The target is a DUF3261 domain-containing protein from Chitinibacteraceae.

Target sequence: MLEVSAFGPLAQSELLTLTAGEHVVAFTARVESDGETLRVVAITPTGQRLFSITRQGNQLITEPGPLWPAQMPLAAVWRDFEMTHARANAQLGADWRRIEQNGGEEWWFRQQRQAQIVREDGKITLIRPEYQLSIEVLPE

Starting minibinder sequence: MEELKKVMKLILSKVKESGEFTEEEKKAIKSLFESGDPEDVKKVIEILFKKGESKLAFQVFIVLIN

A model of the two together, with the target as the first chain:
């Protein structure tokens, strides 16, 4: 698990678009970090809280909302956040590799590719076998 | 509700094709979808993940939170 400093200080709202098969949903997240503590709060368009994640030191504190299924661990959501938000100079943990590609990167754990990331025109697209997640920073 | 019915039809078709589900599981999935209760839709997601149908599980999740 990356150190909180790997994401730098942040204060931004993001539009997230989740796609699986022919189905698509958008939701928003507020991301705030002072470089020591980081918090993500995700909300549906109707204002319903999907989840909250807090990083403090080495701790990962997860708070699923009422609609969040138990079989989708928020630790996996945090891993998606790490791959999409880690700065280029982030110190990776043991067994992790980040292979830079034109327009993005691949993330590997112990010789197994975990995800592909495409970065284009201010949009980050995370590609997993089961879904895609697009992220755009919203204007202030 | 119409979007949930469309996803239900797709999932039931996939379930019939896979052979990984018992008749009891097929009936349970259908019954849970027909209730329309968000807690029952979450149970369908659980069943799909347990059977290795993660992509379908994410599709149901997208409909649940839409």
């Amino acid at each position: 698990m990356l150190e909180v400093s790997a994401f730098g200080p942040l204060a931004q709202s993001e539009l997230l678009t989740l796609t699986a098969g022919e189905h698509v949903v958008a939701f928003t997240a507020r991301v705030e970090s002072d470089g020591e503590t980081l918090r993500v709060v995700a909300i549906t368009p109707t204002g319903q809280r999907l989840f909250s994640i807090t990083r403090q030191g080495n701790q990962l504190i997860t708070e699923p909302g009422p609609l969040w299924p138990a079989q989708m661990p928020l630790a996996a959501v945090w891993r998606d956040f790490e791959m999409t938000h880690a700065r280029a100079n982030a110190q990776l943990g043991a067994d992790w590799r980040r292979i830079e590609q034109n327009g993005g990167e691949e993330w590997w754990f112990r010789q197994q590719r975990q995800a592909q990331i495409v970065r284009e025109d201010g949009k980050i697209t995370l590609i997993r076998p089961e879904y895609q997640l697009s992220i755009e920073v919203l204007p202030e | 509700m119409e979007e949930l019915k469309k996803v239900m039809k797709l999932i039931l078709s996939k379930v019939k094709e896979s052979g990984e589900f018992t008749e009891e599981e097929k009936k349970a999935i259908k019954s849970l979808f027909e209730s329309g209760d968000p807690e029952d839709v979450k149970k369908v997601i659980e069943i799909l993940f347990k059977k290795g149908e993660s992509k379908l599980a994410f599709q149901v999740f997208i409909v649940l939170i839409n």

All structures and binding effects here are computed predictions that only experiments could confirm.

## Variant 1: F58W

How would you describe the impact of F58W on binding?

Result: Negligible, by prediction. In binder helix 4, F58 lies against target M72, E130 and Y131. Tryptophan keeps these neighbors and reaches target L18, while binder S54 gains a hydrogen bond to target E130. The larger ring seems to fit without adding an advantage, so the starting sequence remains the working design.

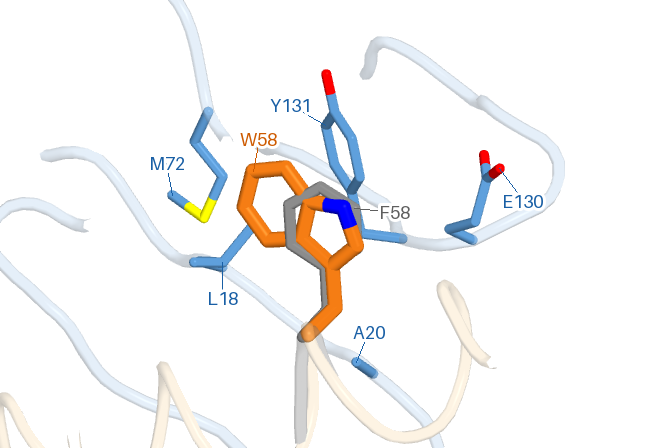
Binder F58W, with the old side chain in gray, the new one in orange, and target L18, A20, M72, E130 and Y131 in blue. Only one of the repeated predictions is pictured each time, with dashes for its possible hydrogen bonds; the discussion ignores those that don't recur across predictions.

## Variant 2: Q59Y

Would Q59Y make the binder hold the target any differently?

Result: Yes, far more weakly, the prediction says. Binder Q59, in helix 4, rests on target A20, G21 and H23, where a strand turns into a loop. With tyrosine, the binder cannot be placed reliably. A rigid ring may be too bulky for this turn, and Q59 stays.

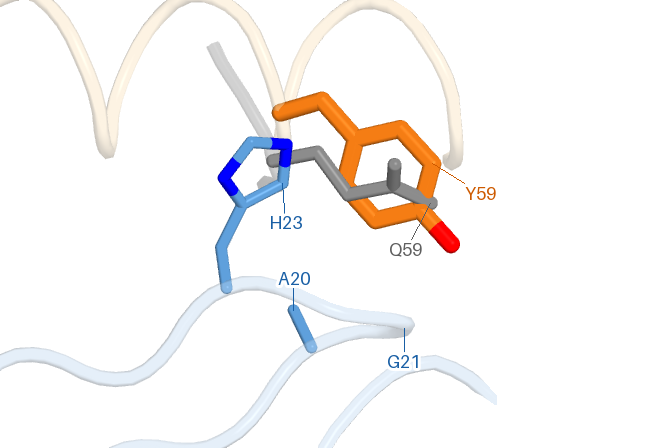
Binder Q59Y beside target A20, G21 and H23.

## Variant 3: F49Y and I65L

Can you tell me whether F49Y with I65L improves or worsens binding?

Result: The pair worsens predicted binding. Binder position 49, in helix 3, still meets target Q71 and M72, and position 65, in helix 4, still meets target V25, L50 and L67. New contacts even appear elsewhere, so the contacts do not explain the loss. Neither mutation can be blamed alone, and both are dropped.

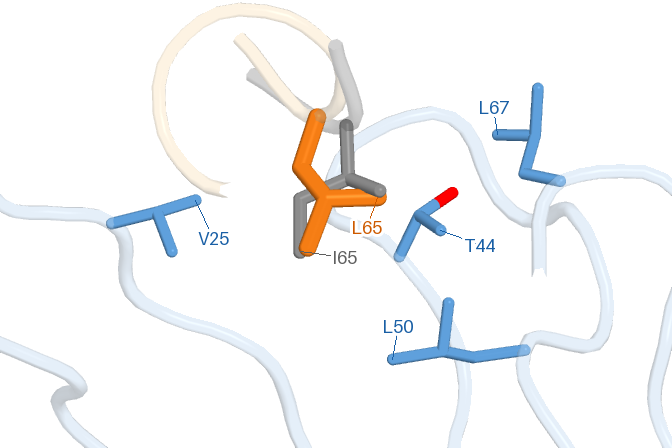
Binder I65L among target V25, T44, L50 and L67.

## Variant 4: F49N and F58V

Give me a call on F49N with F58V: keep, cut, or indifferent?

Result: Cut; computed binding is much worse. Binder N49 only grazes target Q71 and M72. Binder V58 touches target A20 and Y131 but gives up M72 and E130, and binder I65 loses target L67. Both phenylalanines lay against the target's M72, so removing them together probably strips away useful hydrophobic packing.

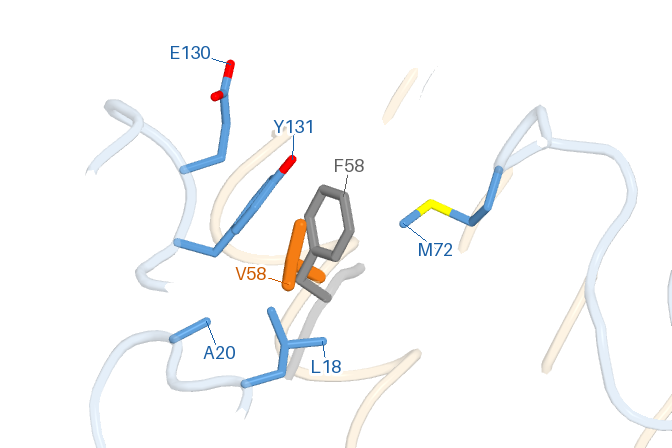
Binder F58V with target L18, A20, M72, E130 and Y131.

## Variant 5: K42W

What's the binding verdict on K42W?

Result: Unfavorable, with far weaker binding expected. From helix 3, binder K42 donates a hydrogen bond to the backbone of target P66 and leans on target L67. The variant has no dependable bound structure. Tryptophan plausibly cannot reproduce lysine's flexible reach to that loop, so K42 is retained.

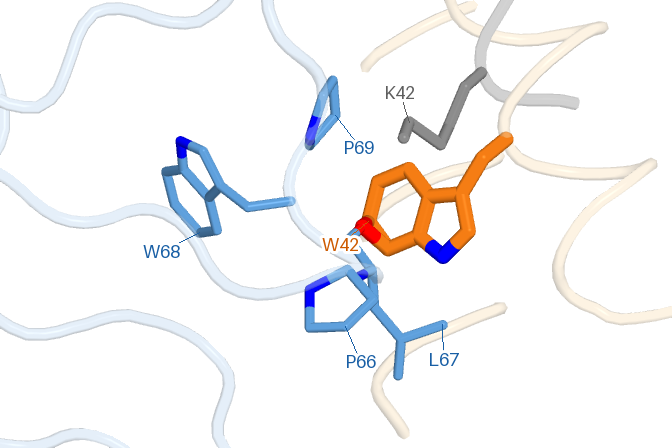
Binder K42W near target P66, L67, W68 and P69.

## Variant 6: E46D and F61M

How would you describe the impact of E46D with F61M?

Result: Negative, as modelled. In helix 4, binder F61 contacts a hydrophobic cluster of target L18, W68, P69 and M72, of which methionine keeps only P69. In helix 3, binder D46 replaces glutamate's hydrogen bond to target Q71 with bonds to the backbone of A70 and Q71. Lost ring packing may outweigh these gains, though the pairing leaves the cause open. Neither mutation is kept.

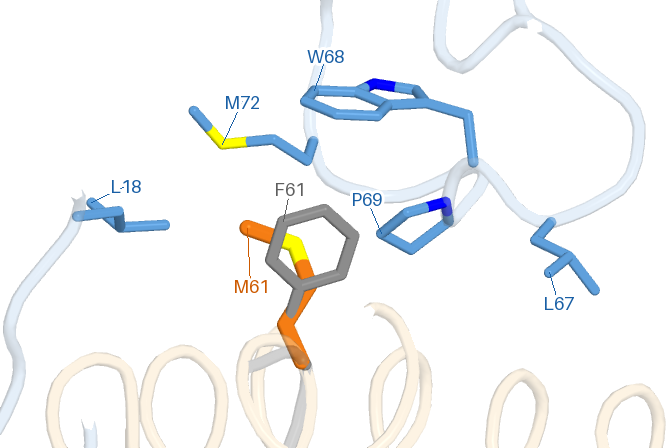
Binder F61M with target L18, L67, W68, P69 and M72.

## Variant 7: I62F

Would the binder attach any differently with I62F?

Result: Yes, it is predicted to bind much more weakly. Binder I62, in helix 4, nestles across the target's strands, touching L18, T19, A20, H23, V24 and V25. Phenylalanine leaves the binding arrangement uncertain. Such a closely surrounded site probably lacks room for a ring, and I62 stays.

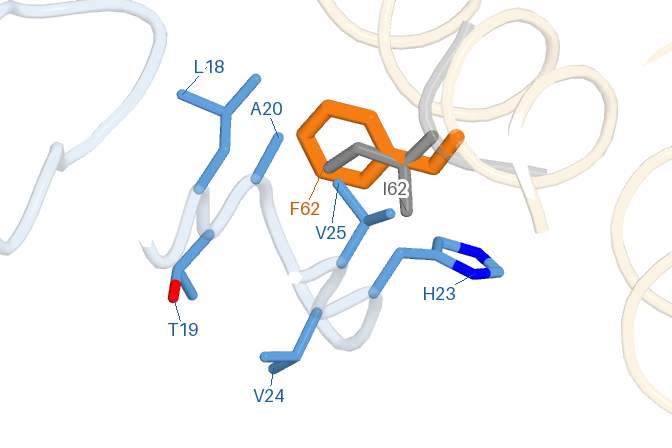
Binder I62F against target L18, T19, A20, H23, V24 and V25.

## Variant 8: N66L

Does N66L improve or worsen binding to the target?

Result: It greatly worsens computed binding and is discarded. The binder's terminal residue touches target V25 as either asparagine or leucine. Elsewhere, binder I65 loses target L67, while binder K42 and S54 gain contacts. These shifts hardly explain so large a drop, though the chain end may prefer a polar side chain.

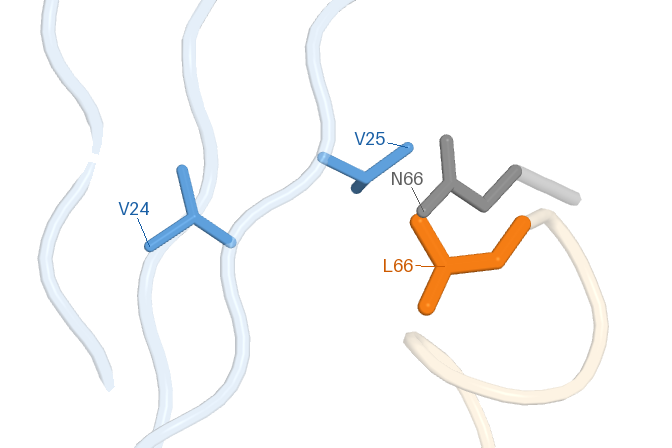
Binder N66L beside target V24 and V25.

## Variant 9: F61L

What's your call on F61L: keep, cut, or indifferent?

Result: Cut; predicted binding worsens. Binder L61 retains target W68, P69 and M72 but no longer reaches L18, and binder I65 slips off target L67. Because this mutation comes alone, it suggests that hydrophobicity is not enough here: the breadth of the ring seems to help it span the target's strand and loop.

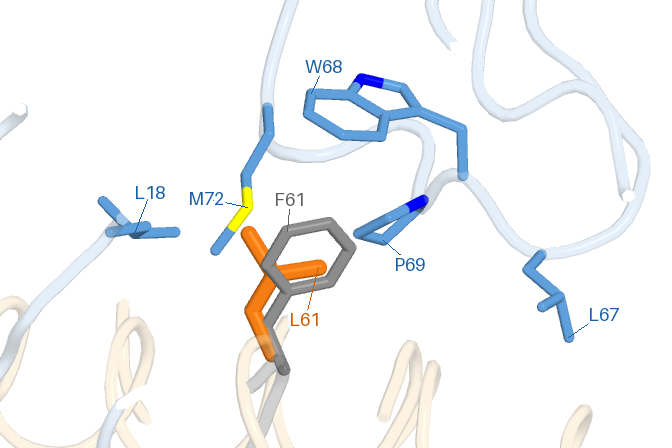
Binder F61L among target L18, L67, W68, P69 and M72.

## Variant 10: E46S and F61I

What's the binding verdict on E46S with F61I?

Result: Unfavorable, with much weaker binding predicted. No trustworthy complex emerges, so the new contacts are unknown. Serine may be too short to replace binder E46's hydrogen bond to target Q71, and branched isoleucine may cover the target's hydrophobic cluster poorly. Either could contribute, and both are set aside.

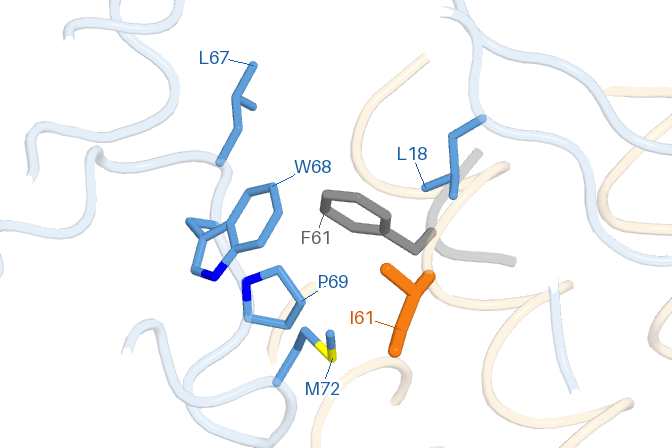
Binder F61I with target L18, L67, W68, P69 and M72.

## Variant 11: E46Y and F58N

How would you describe the effect of E46Y with F58N?

Result: Strongly negative, by prediction. The binder's position on the target is unresolved. Tyrosine adds bulk where binder E46 bonded to target Q71, while small, polar asparagine replaces the ring that lay on target M72 and Y131. Both are plausible liabilities, and the working design is unchanged.

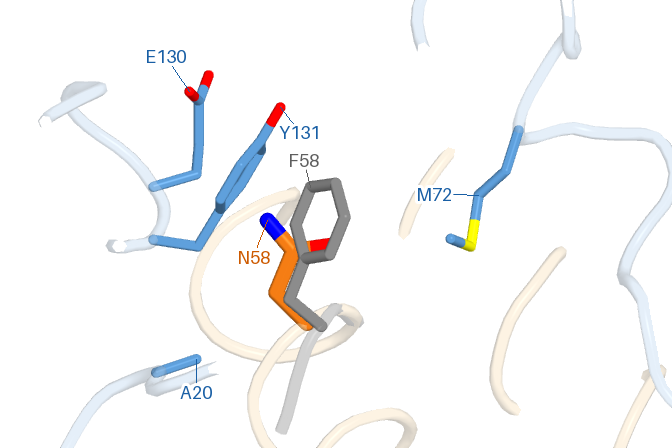
Binder F58N, with the variant overlaid on the earlier design's pose, beside target A20, M72, E130 and Y131.

## Variant 12: I45V

Would I45V leave the binder gripping the target any differently?

Result: Yes, more strongly, as computed. In binder helix 3, valine touches target P69 just as isoleucine did. The gains are elsewhere: binder E46 reaches target P69, binder K50 meets target Q71, and binder K6 meets target H23. Trimming one carbon may let the helix settle better against the target loop. I45V joins the working design.

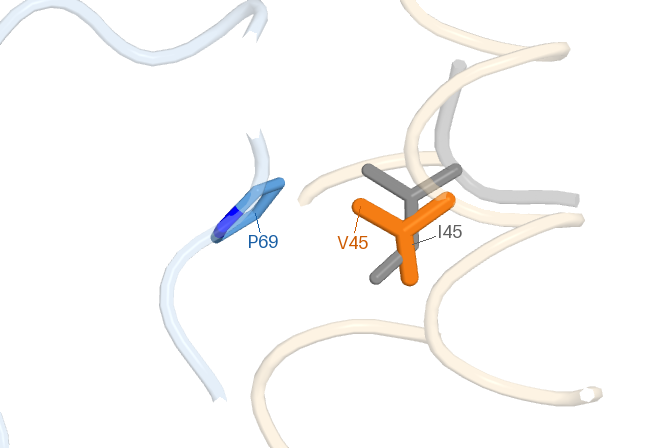
Binder I45V next to target P69.

## Variant 13: F49H and F58Y

Can you tell me whether F49H with F58Y helps or hurts binding?

Result: The pair hurts modelled binding and is dropped. Binder H49 keeps target Q71 and M72, and binder Y58 keeps target M72, E130 and Y131. However, binder E3 and K6 lose target H23, and binder Q59 loses target G21. More polar rings may suit the methionine surface less well, but their separate effects are unknown.

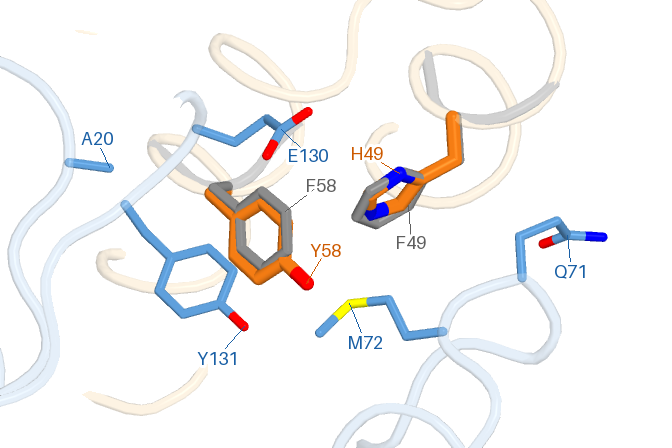
Binder F58Y and F49H with target A20, Q71, M72, E130 and Y131.

## Variant 14: Q59S and I62V

Give me a call on Q59S with I62V: keep, cut, or indifferent?

Result: Cut; expected binding falls sharply. Binder S59 hydrogen-bonds to the backbone of target A20 but lacks glutamine's packing along the turn. Binder V62 loses target T19 and A20, and binder I65 loses target L67. Shrinking both side chains probably leaves the strands poorly covered, at a cost the new hydrogen bond cannot repay.

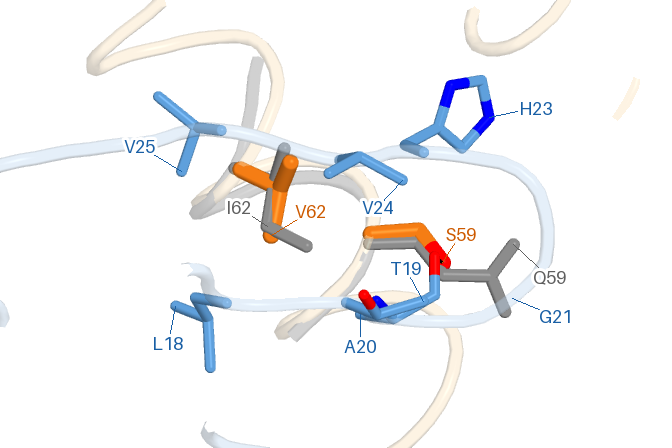
Binder I62V and Q59S against target L18, T19, A20, G21, H23, V24 and V25.

## Variant 15: I11V and N66Q

What's the binding verdict on I11V with N66Q?

Result: Favorable, with stronger binding predicted. Binder Q66 still touches target V25 and adds a hydrogen bond to the backbone of V24. Target H23 gains binder V63 as a neighbor and loses binder K6. Binder position 11, in helix 1, has no lasting target contact before or after. The longer amide's reach is an appealing explanation, but an indirect effect of I11V cannot be excluded. Both enter the working design.

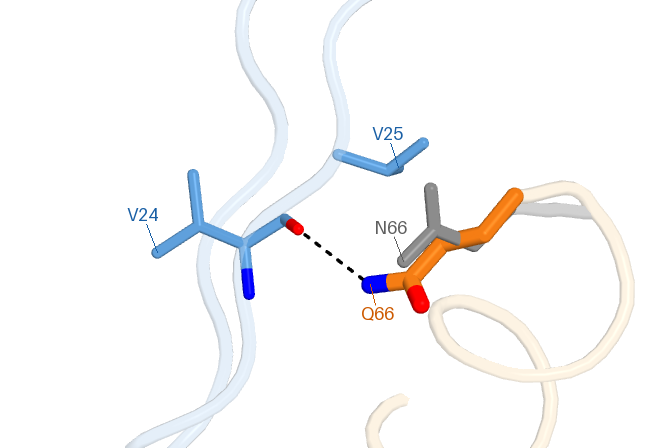
Binder N66Q beside target V24 and V25.

## Variant 16: F58W

How would you describe the impact of F58W now that I11V, I45V and N66Q are in place?

Result: Negligible, according to the prediction. Tryptophan again adds target L18 to M72, E130 and Y131, and binder S54 again bonds to target E130. Extra contacts need not mean a better design, and the working design keeps F58.

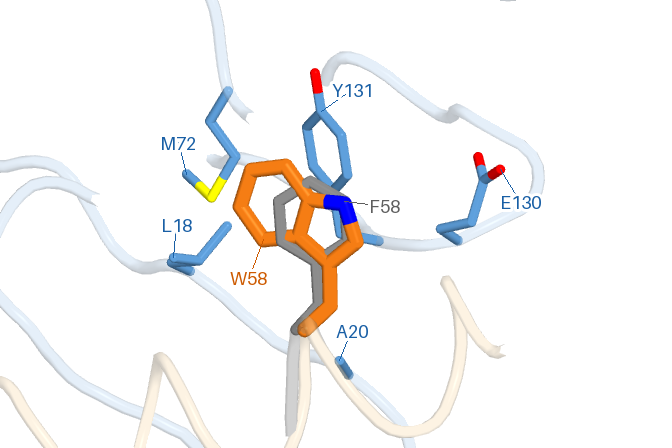
Binder F58W with target L18, A20, M72, E130 and Y131.

## What the target wants

The best design carries I11V, I45V and N66Q. It is predicted to bind far better than the start, with a confidently modelled interface.

Final sequence: MEELKKVMKLVLSKVKESGEFTEEEKKAIKSLFESGDPEDVKKVVEILFKKGESKLAFQVFIVLIQ

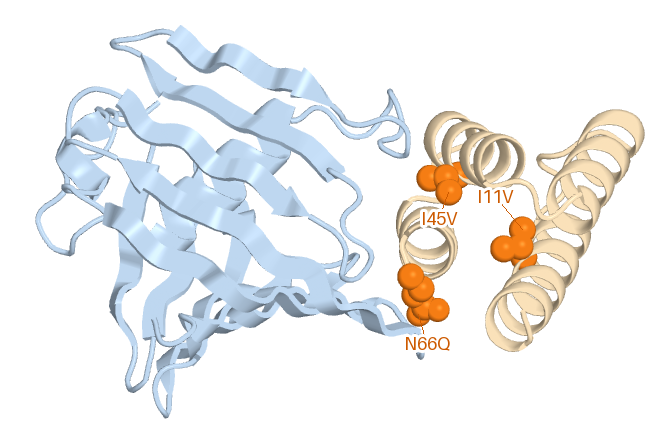
The whole final complex, with the target in pale blue, the binder in pale orange, and side chains that differ from the start as orange spheres.

The predictions favor a hydrophobic face built on binder helices 3 and 4. Binder F49, F58 and F61 gather around target M72, with F61 also bridging target L18, W68 and P69. Position 58 accepts tryptophan without benefit. Isoleucine is the favored residue at binder positions 62 and 65, against the target's strands, while the smaller valine is preferred at position 45, against target P69.

Around that face, the predictions favor long polar side chains on the binder: K42 and E46 to bond with the target loop from P66 to Q71, Q59 to follow the turn at target G21, and Q66, tested only alongside V11, to reach the backbone of target V24.

They argue against bulky aromatics at binder positions 42, 59 and 62, and against leucine at 61 or 66. Paired mutations also caution against making 49 and 58 smaller or more polar together, or shortening both 59 and 62.